# Nanobody mutations at the surface of a Rozella allomycis protein

The binder covered a surface near the C-terminus of the NAD(P)-binding domain-containing protein from Rozella allomycis, made up of a helix, the following loop and a nearby strand. Every effect described here was inferred by comparing computationally predicted complexes, and neither structures nor outcomes were measured.

Target sequence: MKTNGLIVNISSLSGIYPFKGAPVYSASKAGIVSFTRALGDYAKKNGIRIACLCPSFAETKLLKGVDKRLYEKYLIPISYVIKALEIALDDRSINGVCLRITPEFKIDVYPKSKL

Starting nanobody (VHH) sequence: QVQLVESGGGLVQAGGSLRLSCAASGRTSSRDARGWFRQAPGKEREFVAAINLRSGSTYYADSVKGRFTISRDNAKNTVYLQMNSLKPEDTAVYYCAAYYTLDDEPPYDYFLVYWGQGTQVTVSS

A model of the two together, with the target as the first chain:
Amino acid sequence: MKTNGLIVNISSLSGIYPFKGAPVYSASKAGIVSFTRALGDYAKKNGIRIACLCPSFAETKLLKGVDKRLYEKYLIPISYVIKALEIALDDRSINGVCLRITPEFKIDVYPKSKL
Amino acid sequence: QVQLVESGGGLVQAGGSLRLSCAASGRTSSRDARGWFRQAPGKEREFVAAINLRSGSTYYADSVKGRFTISRDNAKNTVYLQMNSLKPEDTAVYYCAAYYTLDDEPPYDYFLVYWGQGTQVTVSS
Repeated sequence: MKTNGLIVNISSLSGIYPFKGAPVYSASKAGIVSFTRALGDYAKKNGIRIACLCPSFAETKLLKGVDKRLYEKYLIPISYVIKALEIALDDRSINGVCLRITPEFKIDVYPKSKL
Repeated sequence: QVQLVESGGGLVQAGGSLRLSCAASGRTSSRDARGWFRQAPGKEREFVAAINLRSGSTYYADSVKGRFTISRDNAKNTVYLQMNSLKPEDTAVYYCAAYYTLDDEPPYDYFLVYWGQGTQVTVSS
């Protein structure tokens, strides 16, 4: 990518707030969050942006066999995830941060200290 | 990154008109909605009007329908609120907002909001 490129990593809300039902999954997703946040300045210096999507639970095969009561209040439609991607593409201030995607906050920036 | 500057507030007699302006500046922020909210003393901030910048669709609170019109000038990155037939109940601080929404209709659900500083509108008897 010559200029205006964007790398979008796919993590999870569990990478910020670990889920007790999936500790290894949460740890791996935390790695993606930290990687994205650490690379923001380097990406900017190289004429690109890097961001991370941290969805809560979307309906996927990953939830097969998981007790529904553990996740149902965190379910989001896939359209929220698509909207978050659109925001990352369009909003050039999104770099070195995550977009949290939850029913309560819809889509917001993590960490908030950049505001 | 987005900075919002309101203007056009002031004192006006009941039945009169005012036009508020909201100019946006900053990097390539692409907030998909611009709107007006207001807050009277002792009350919660309430929605007044919004325009979806992608579709051009407009939305109004029931209390202002037929009296207020939201419009935009894309060349100036500015949104206007034309307020006609003003009533004392319209007295409030009016805030411009730039935000994202998940739906065009209704656009009352909003997030990642940038607020202006607010402009006072006072409607006298």

Numbering is sequential along each chain and follows no antibody scheme. The target's helix presented Tyr80, Lys83, Ile87 and Asp90, its loop Asp91 to Ser93, and its strand region Lys106 to Val109, placing charged groups around a hydrophobic patch. The nanobody's CDR1 lay against the helix and loop, while CDR3 reached across to the strand. Each trial mutated the working design, meaning the best binder up to that point.

## CDR1 and CDR2 beside the helix and loop

Trial 1 changed arginine 54 to tryptophan in CDR2, and the binder's predicted affinity slipped. Arg54 had been close to the target's Lys83, so the mutation removed a potentially repulsive pairing, but the variant could not be placed on the target with confidence. The contacts did not explain the loss.

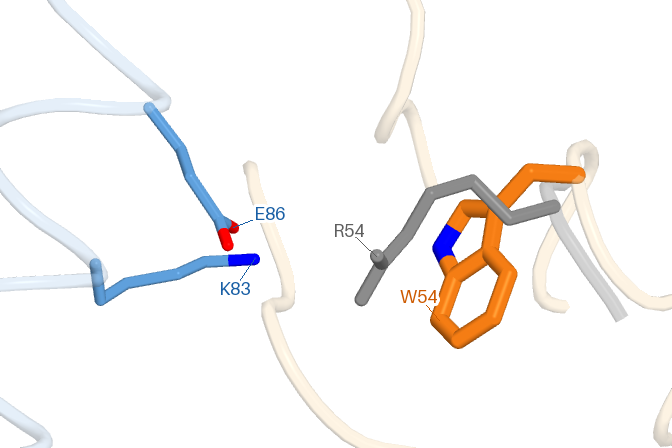
Arginine 54 to tryptophan, overlaid on the earlier pose near target Lys83 and Glu86, with the old side chain gray, the new one orange and target residues blue. The close-ups each come from a single predicted structure, whose polar contacts are dashed; the discussion ignores those that don't recur across predictions.

The trial 2 variant, combining threonine 28 to tryptophan with arginine 31 to asparagine, was predicted to bind worse. In CDR1, Thr28 had no consistent partner, whereas Arg31 had formed a salt bridge with the target's Asp91. Short, neutral asparagine cannot supply that bridge, although an uncertain pose left the share of each mutation unresolved.

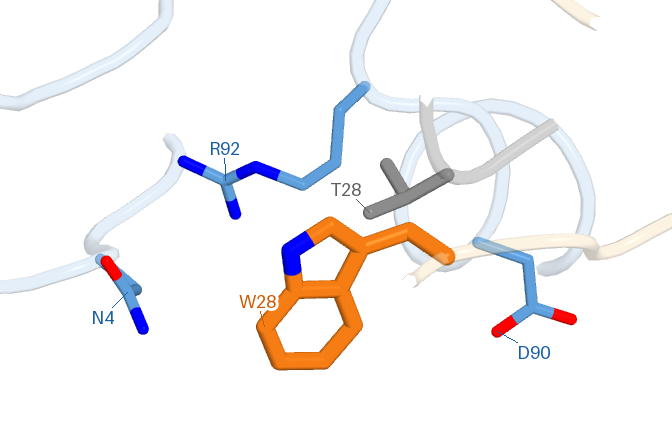
Threonine 28 to tryptophan, with target Asn4, Asp90 and Arg92.

In comparison to the working design, the trial 3 binder carrying arginine 27 to tyrosine and aspartate 32 to serine showed a loss of predicted affinity. Arg27 had rested against the target's Arg92, and Asp32 had paired with its Lys83. No reliable pose emerged, and the missing negative charge was one possible cause.

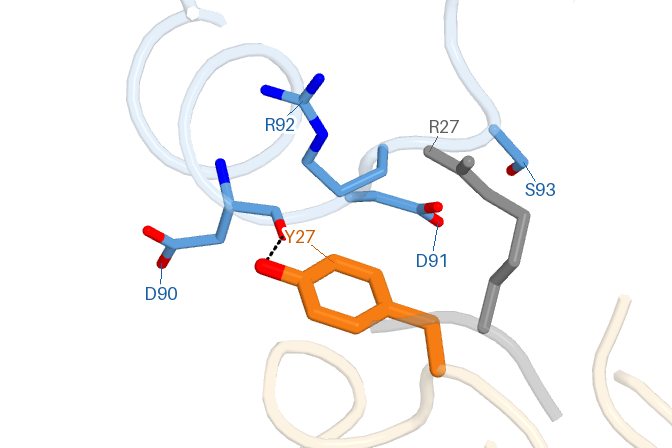
Arginine 27 to tyrosine, with target Asp90, Asp91, Arg92 and Ser93.

## The span from helix to strand

When trial 4 introduced tyrosine 100 to phenylalanine and leucine 112 to threonine, the modelled complex was weaker. Both CDR3 residues had contacted the target's Ile87, with Tyr100 also hydrogen-bonding to Asp91 and Leu112 touching Asp108. The pair removed a hydroxyl at one site and hydrophobic bulk at the other, and the resulting pose was doubtful.

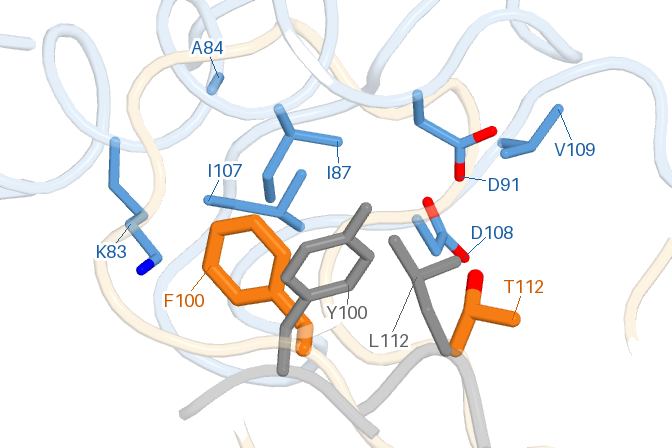
Tyrosine 100 to phenylalanine and leucine 112 to threonine, overlaid on the earlier pose near target Ile87, Asp91 and Asp108.

With leucine 102 to glycine and tyrosine 108 to proline in trial 5, the predicted complex seemed more loosely bound. The binder's Leu102 had nestled among the target's Tyr80, Lys83 and Lys106, while its Tyr108 had no stable contact. Glycine offers no side chain to that site, and both mutations could have reshaped CDR3, whose placement became uncertain.

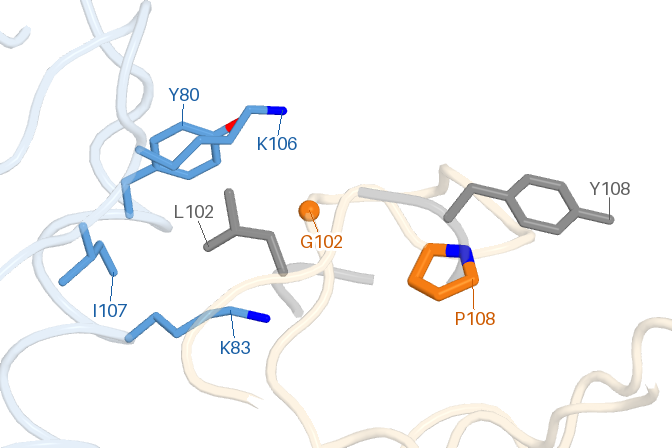
Leucine 102 to glycine and tyrosine 108 to proline, with target Tyr80, Lys83 and Lys106.

Where trial 6 made leucine 102 to alanine and leucine 112 to glutamine, computed affinity fell. The model found no dependable binding arrangement. Alanine was presumably too short to reach the target's Tyr80 and lysines, and glutamine brought a polar group to a position facing its Ile87.

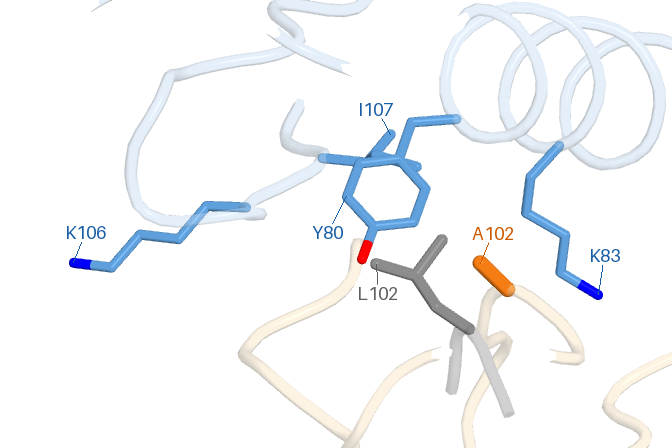
Leucine 102 to alanine, with target Tyr80, Lys83, Lys106 and Ile107.

The leucine 112 to threonine variant of trial 7 probably bound worse, according to the prediction. Its pose was again unreliable, showing that this mutation could do harm without its partner from trial 4. Smaller, more polar threonine likely suited the surface around the target's Ile87 and Asp108 less well than leucine.

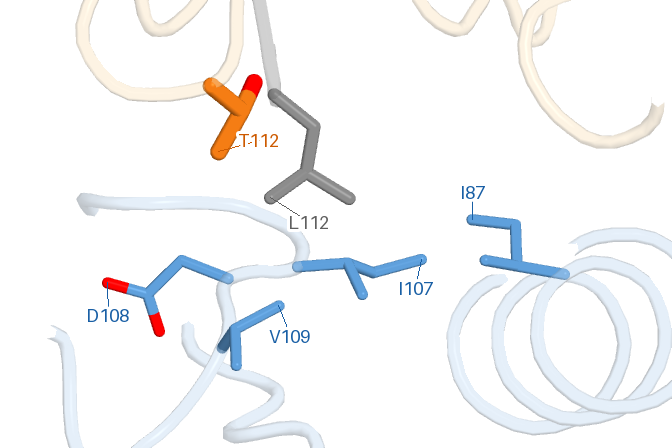
Leucine 112 to threonine, overlaid on the earlier pose near target Ile87, Asp108 and Val109.

Relative to the working design, serine 30 to tyrosine with leucine 102 to serine lowered predicted affinity in trial 8. Ser30 had lain against the target's Asp90, and the new contacts could not be established. Every variant with a smaller residue 102 had now lost ground, though always alongside another mutation.

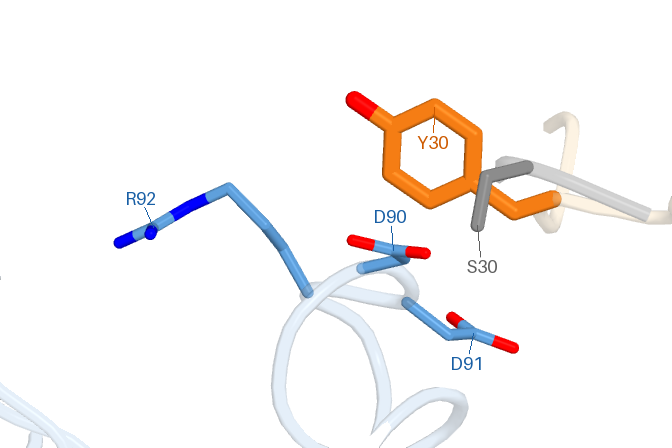
Serine 30 to tyrosine, with target Asp90, Asp91 and Arg92.

When arginine 54 to glutamate and leucine 112 to arginine were introduced in trial 9, the computed complex was weaker. In principle, Glu54 could have attracted the target's Lys83 and Arg112 its Asp108, but no trustworthy pose supported either pairing. Losing the leucine may have outweighed any electrostatic benefit.

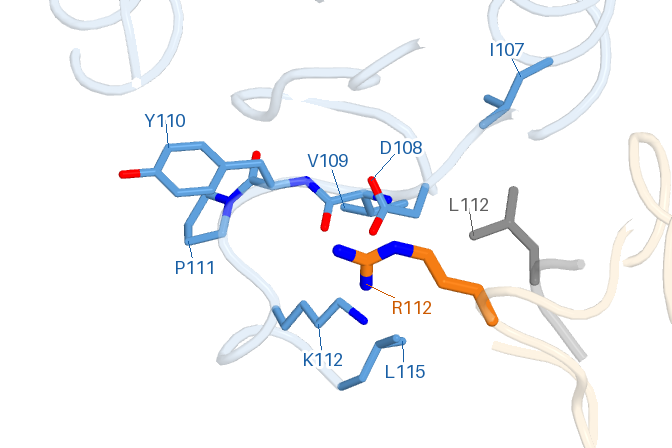
Leucine 112 to arginine, overlaid on the earlier pose near target Ile107, Asp108 and Val109.

With proline 107 to alanine and phenylalanine 111 to isoleucine in trial 10, the modelled complex seemed more tightly bound. The binder's residue 107 had no steady target contact in either form. Phe111 had touched the target's Ile87, Lys106 and Ile107, whereas Ile111 retained only Ile107. The binder's Tyr100 also gained contact with the target's Lys83 and gave up its hydrogen bond to Asp91. CDR3 may have settled more comfortably, but the contacts did not clearly account for the gain. Both mutations entered the working design.

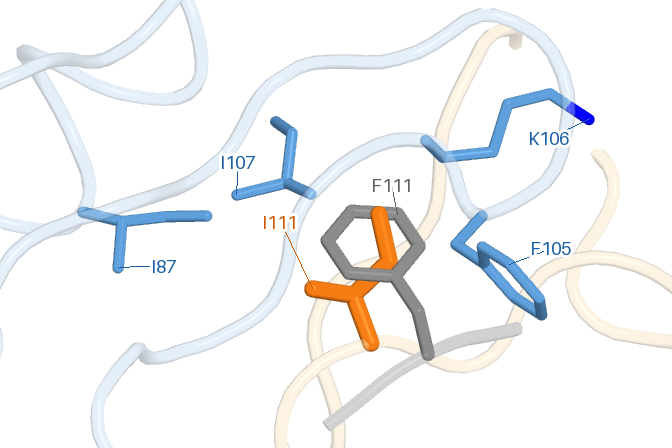
Phenylalanine 111 to isoleucine, with target Ile87, Phe105, Lys106 and Ile107.

## Positions along the CDR3 loop

Where leucine 102 to tryptophan was made in trial 11, predicted affinity dropped sharply. The leucine's contacts with the target's Tyr80, Lys83 and Lys106 gave way to an ill-defined pose. Together with the glycine, alanine and serine variants, this suggested a site that needed filling but had little room for a large ring.

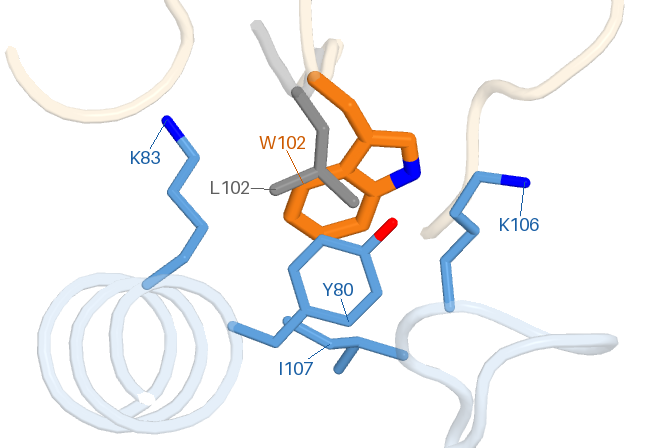
Leucine 102 to tryptophan, with target Tyr80, Lys83, Lys106 and Ile107.

The threonine 101 to tyrosine variant of trial 12 was predicted to bind much better. Residue 101 only grazed the target's Lys83, both before and after. The changes lay elsewhere in the binder: Tyr100 gained contact with the target's Asp90 and Asp103 with its Tyr80, while Leu112 lost a contact with its Val109. The tyrosine may therefore have acted indirectly, by supporting a loop shape that presented its neighbors well. It was carried forward.

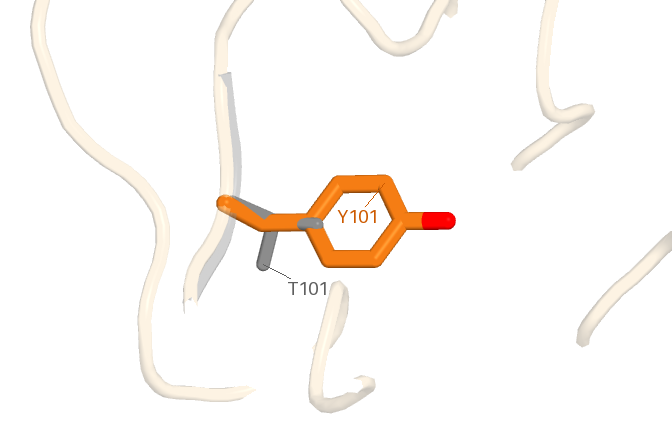
Threonine 101 to tyrosine, with no target residue near enough to be drawn.

Compared with the working design, the trial 13 binder carrying tyrosine 108 to lysine and tyrosine 110 to proline showed a gain in predicted affinity. Neither position consistently touched the target, before or after. The binder's Asp109, between them, added close packing to its salt bridge with the target's Lys106, while Leu112 lost contact with Ile87. Proline restricts the backbone and might have steadied this segment, but the mutations were not separated. Both were retained.

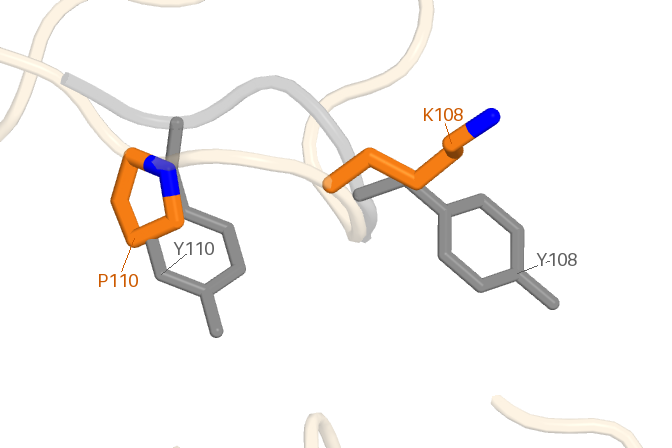
Tyrosine 108 to lysine and tyrosine 110 to proline, with no target residue within drawing range.

When trial 14 introduced tyrosine 100 to glutamate and tyrosine 114 to threonine, the modelled complex was much weaker. Glu100 still touched the target's Lys83 and Ile87 and formed a salt bridge with the lysine, but lacked the tyrosine's packing and hydrogen bond with Asp90. Thr114 lost faint contacts with the target's Asp91 and Ser93. Neither the new bridge nor the return of the binder's Leu112 to Ile87 compensated, perhaps because a carboxylate was poorly suited to a site beside an isoleucine and an aspartate.

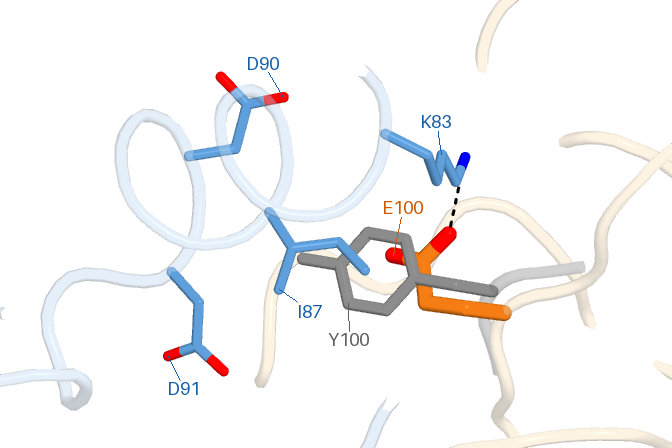
Tyrosine 100 to glutamate, with target Lys83, Ile87, Asp90 and Asp91.

## CDR1 and CDR3 around the helix

With serine 29 to glycine and aspartate 32 to asparagine in trial 15, the predicted complex seemed far more loosely bound. Residue 29 merely exchanged a marginal contact with the target's Asp91 for one with Asp90. Asn32, similar to aspartate in shape but neutral, lost the salt bridge to the target's Lys83 and found no other partner. Charge was the likelier explanation, consistent with trial 3, although glycine could also have loosened CDR1.

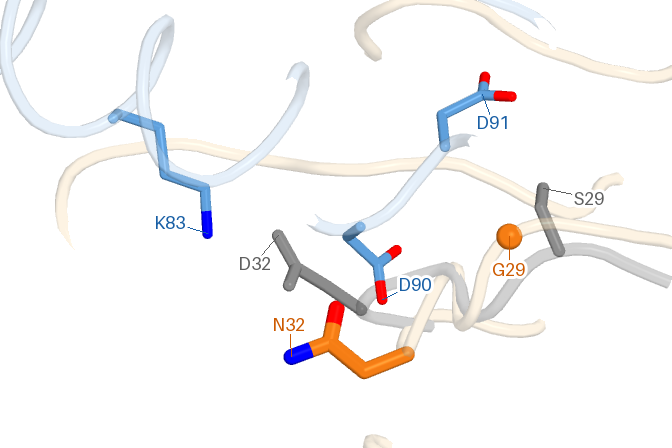
Serine 29 to glycine and aspartate 32 to asparagine, with target Lys83, Asp90 and Asp91.

Where trial 16 made tyrosine 101 to tryptophan and leucine 112 to tyrosine, computed affinity fell steeply. In the working design, Tyr101 brushed the target's Lys83, and Leu112 now lay against its Asp108 and Val109. Either larger side chain could have disturbed the fit, and the pose was too uncertain to tell which.

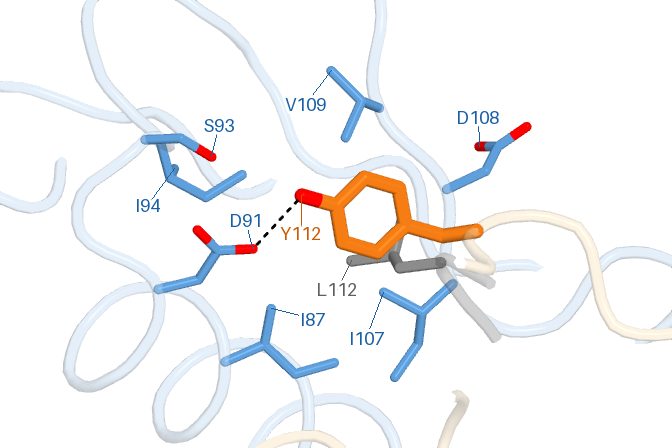
Leucine 112 to tyrosine, with target Ile87, Asp91, Asp108 and Val109.

The trial 17 variant, pairing serine 30 to tyrosine with aspartate 103 to valine, was expected to bind worse. Tyr30 made fuller contact with the target's Asp90, and the binder's Leu112 regained Ile87. However, Val103 lost the aspartate's hydrogen bond and packing with the target's Tyr80, and the binder's Asp109 disengaged from Lys106. These polar interactions apparently mattered more than the added packing.

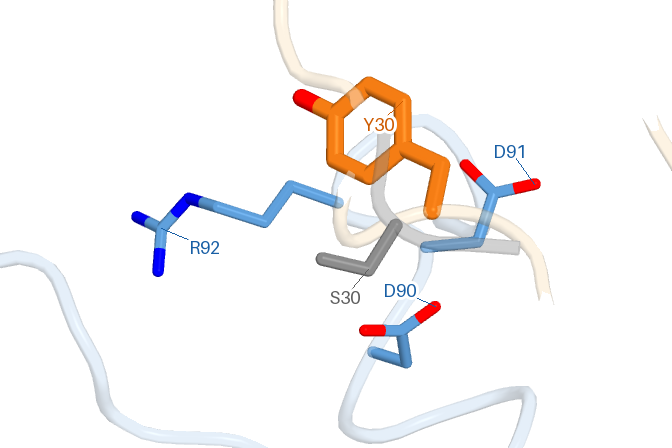
Serine 30 to tyrosine, with target Asp90, Asp91 and Arg92.

Against the working design, tyrosine 100 to proline caused a large loss of predicted affinity in trial 18. Pro100 kept contact with the target's Lys83 and Ile87 but not Asp90, and the binder shifted. Its Ser29 and Ser30 gained hydrogen bonds to the target's Asp90 and Lys83, respectively, while its Asp109 and Ile111 both lost hold of Lys106. Like glutamate, proline lacked the ring and hydroxyl that seemed to help seat CDR3 across the helix.

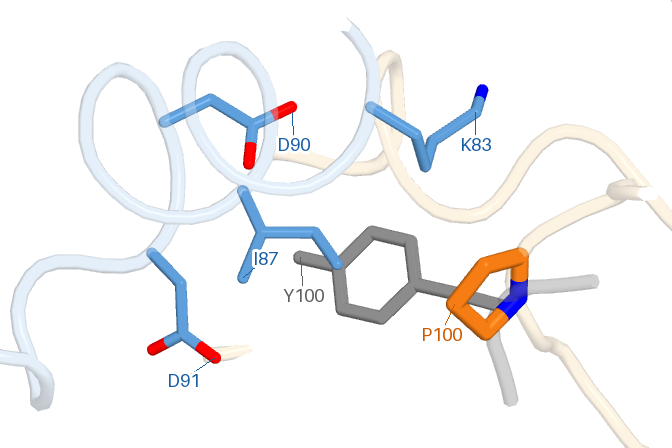
Tyrosine 100 to proline, with target Lys83, Ile87, Asp90 and Asp91.

When arginine 31 to isoleucine was introduced in trial 19, the modelled complex was much weaker. Isoleucine could not replace the salt bridge to the target's Asp91, and no convincing pose was obtained. In agreement with the asparagine variant of trial 2, this suggested that the acidic loop favored a long, positively charged partner.

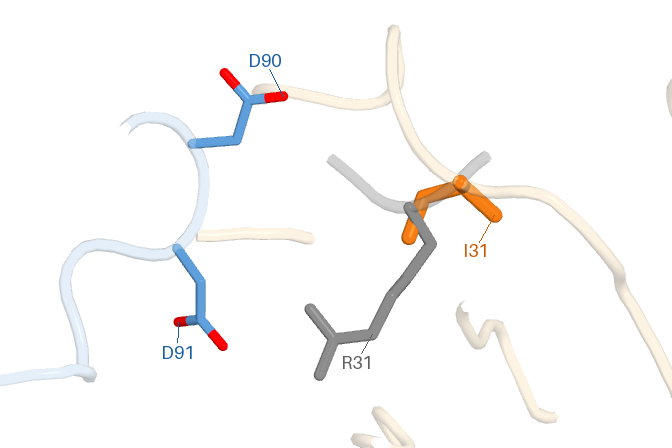
Arginine 31 to isoleucine, with target Asp90 and Asp91.

## The whole interface

The best design came from trial 13. It carried threonine 101 to tyrosine, proline 107 to alanine, tyrosine 108 to lysine, tyrosine 110 to proline and phenylalanine 111 to isoleucine. It was predicted to bind far better than the starting nanobody, with a confidently modelled interface.

Final sequence: QVQLVESGGGLVQAGGSLRLSCAASGRTSSRDARGWFRQAPGKEREFVAAINLRSGSTYYADSVKGRFTISRDNAKNTVYLQMNSLKPEDTAVYYCAAYYYLDDEPAKDPILVYWGQGTQVTVSS

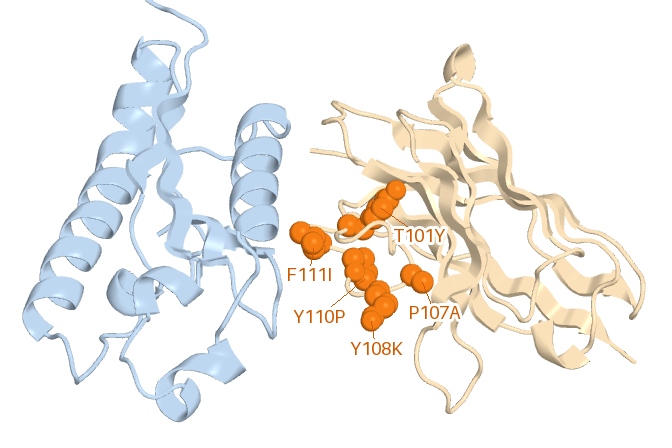
The final complex, with the target pale blue, the binder pale orange and side chains differing from the start as orange spheres.

The predictions favored a binder that answered the target's charges: Arg31 opposite target Asp91, Asp32 opposite target Lys83, and Asp109 opposite target Lys106. Across the helix, they favored Tyr100, with its ring against target Ile87 and a hydrogen bond to Asp90, and Asp103 bonding to target Tyr80. Medium-sized aliphatic side chains completed the interface, with Leu102 among target Tyr80, Lys83 and Lys106, Ile111 against target Lys106 and Ile107, and Leu112 against target Asp108 and Val109.

The computed gains came from CDR3 mutations, mostly at positions with little direct contact, most clearly tyrosine at 101, which suggested that loop shape mattered. The predictions argued against neutralizing binder positions 31 and 32, replacing Tyr100, or exchanging Leu102 and Leu112 for smaller, polar or aromatic residues, although much of that evidence came from paired mutations or uncertain poses.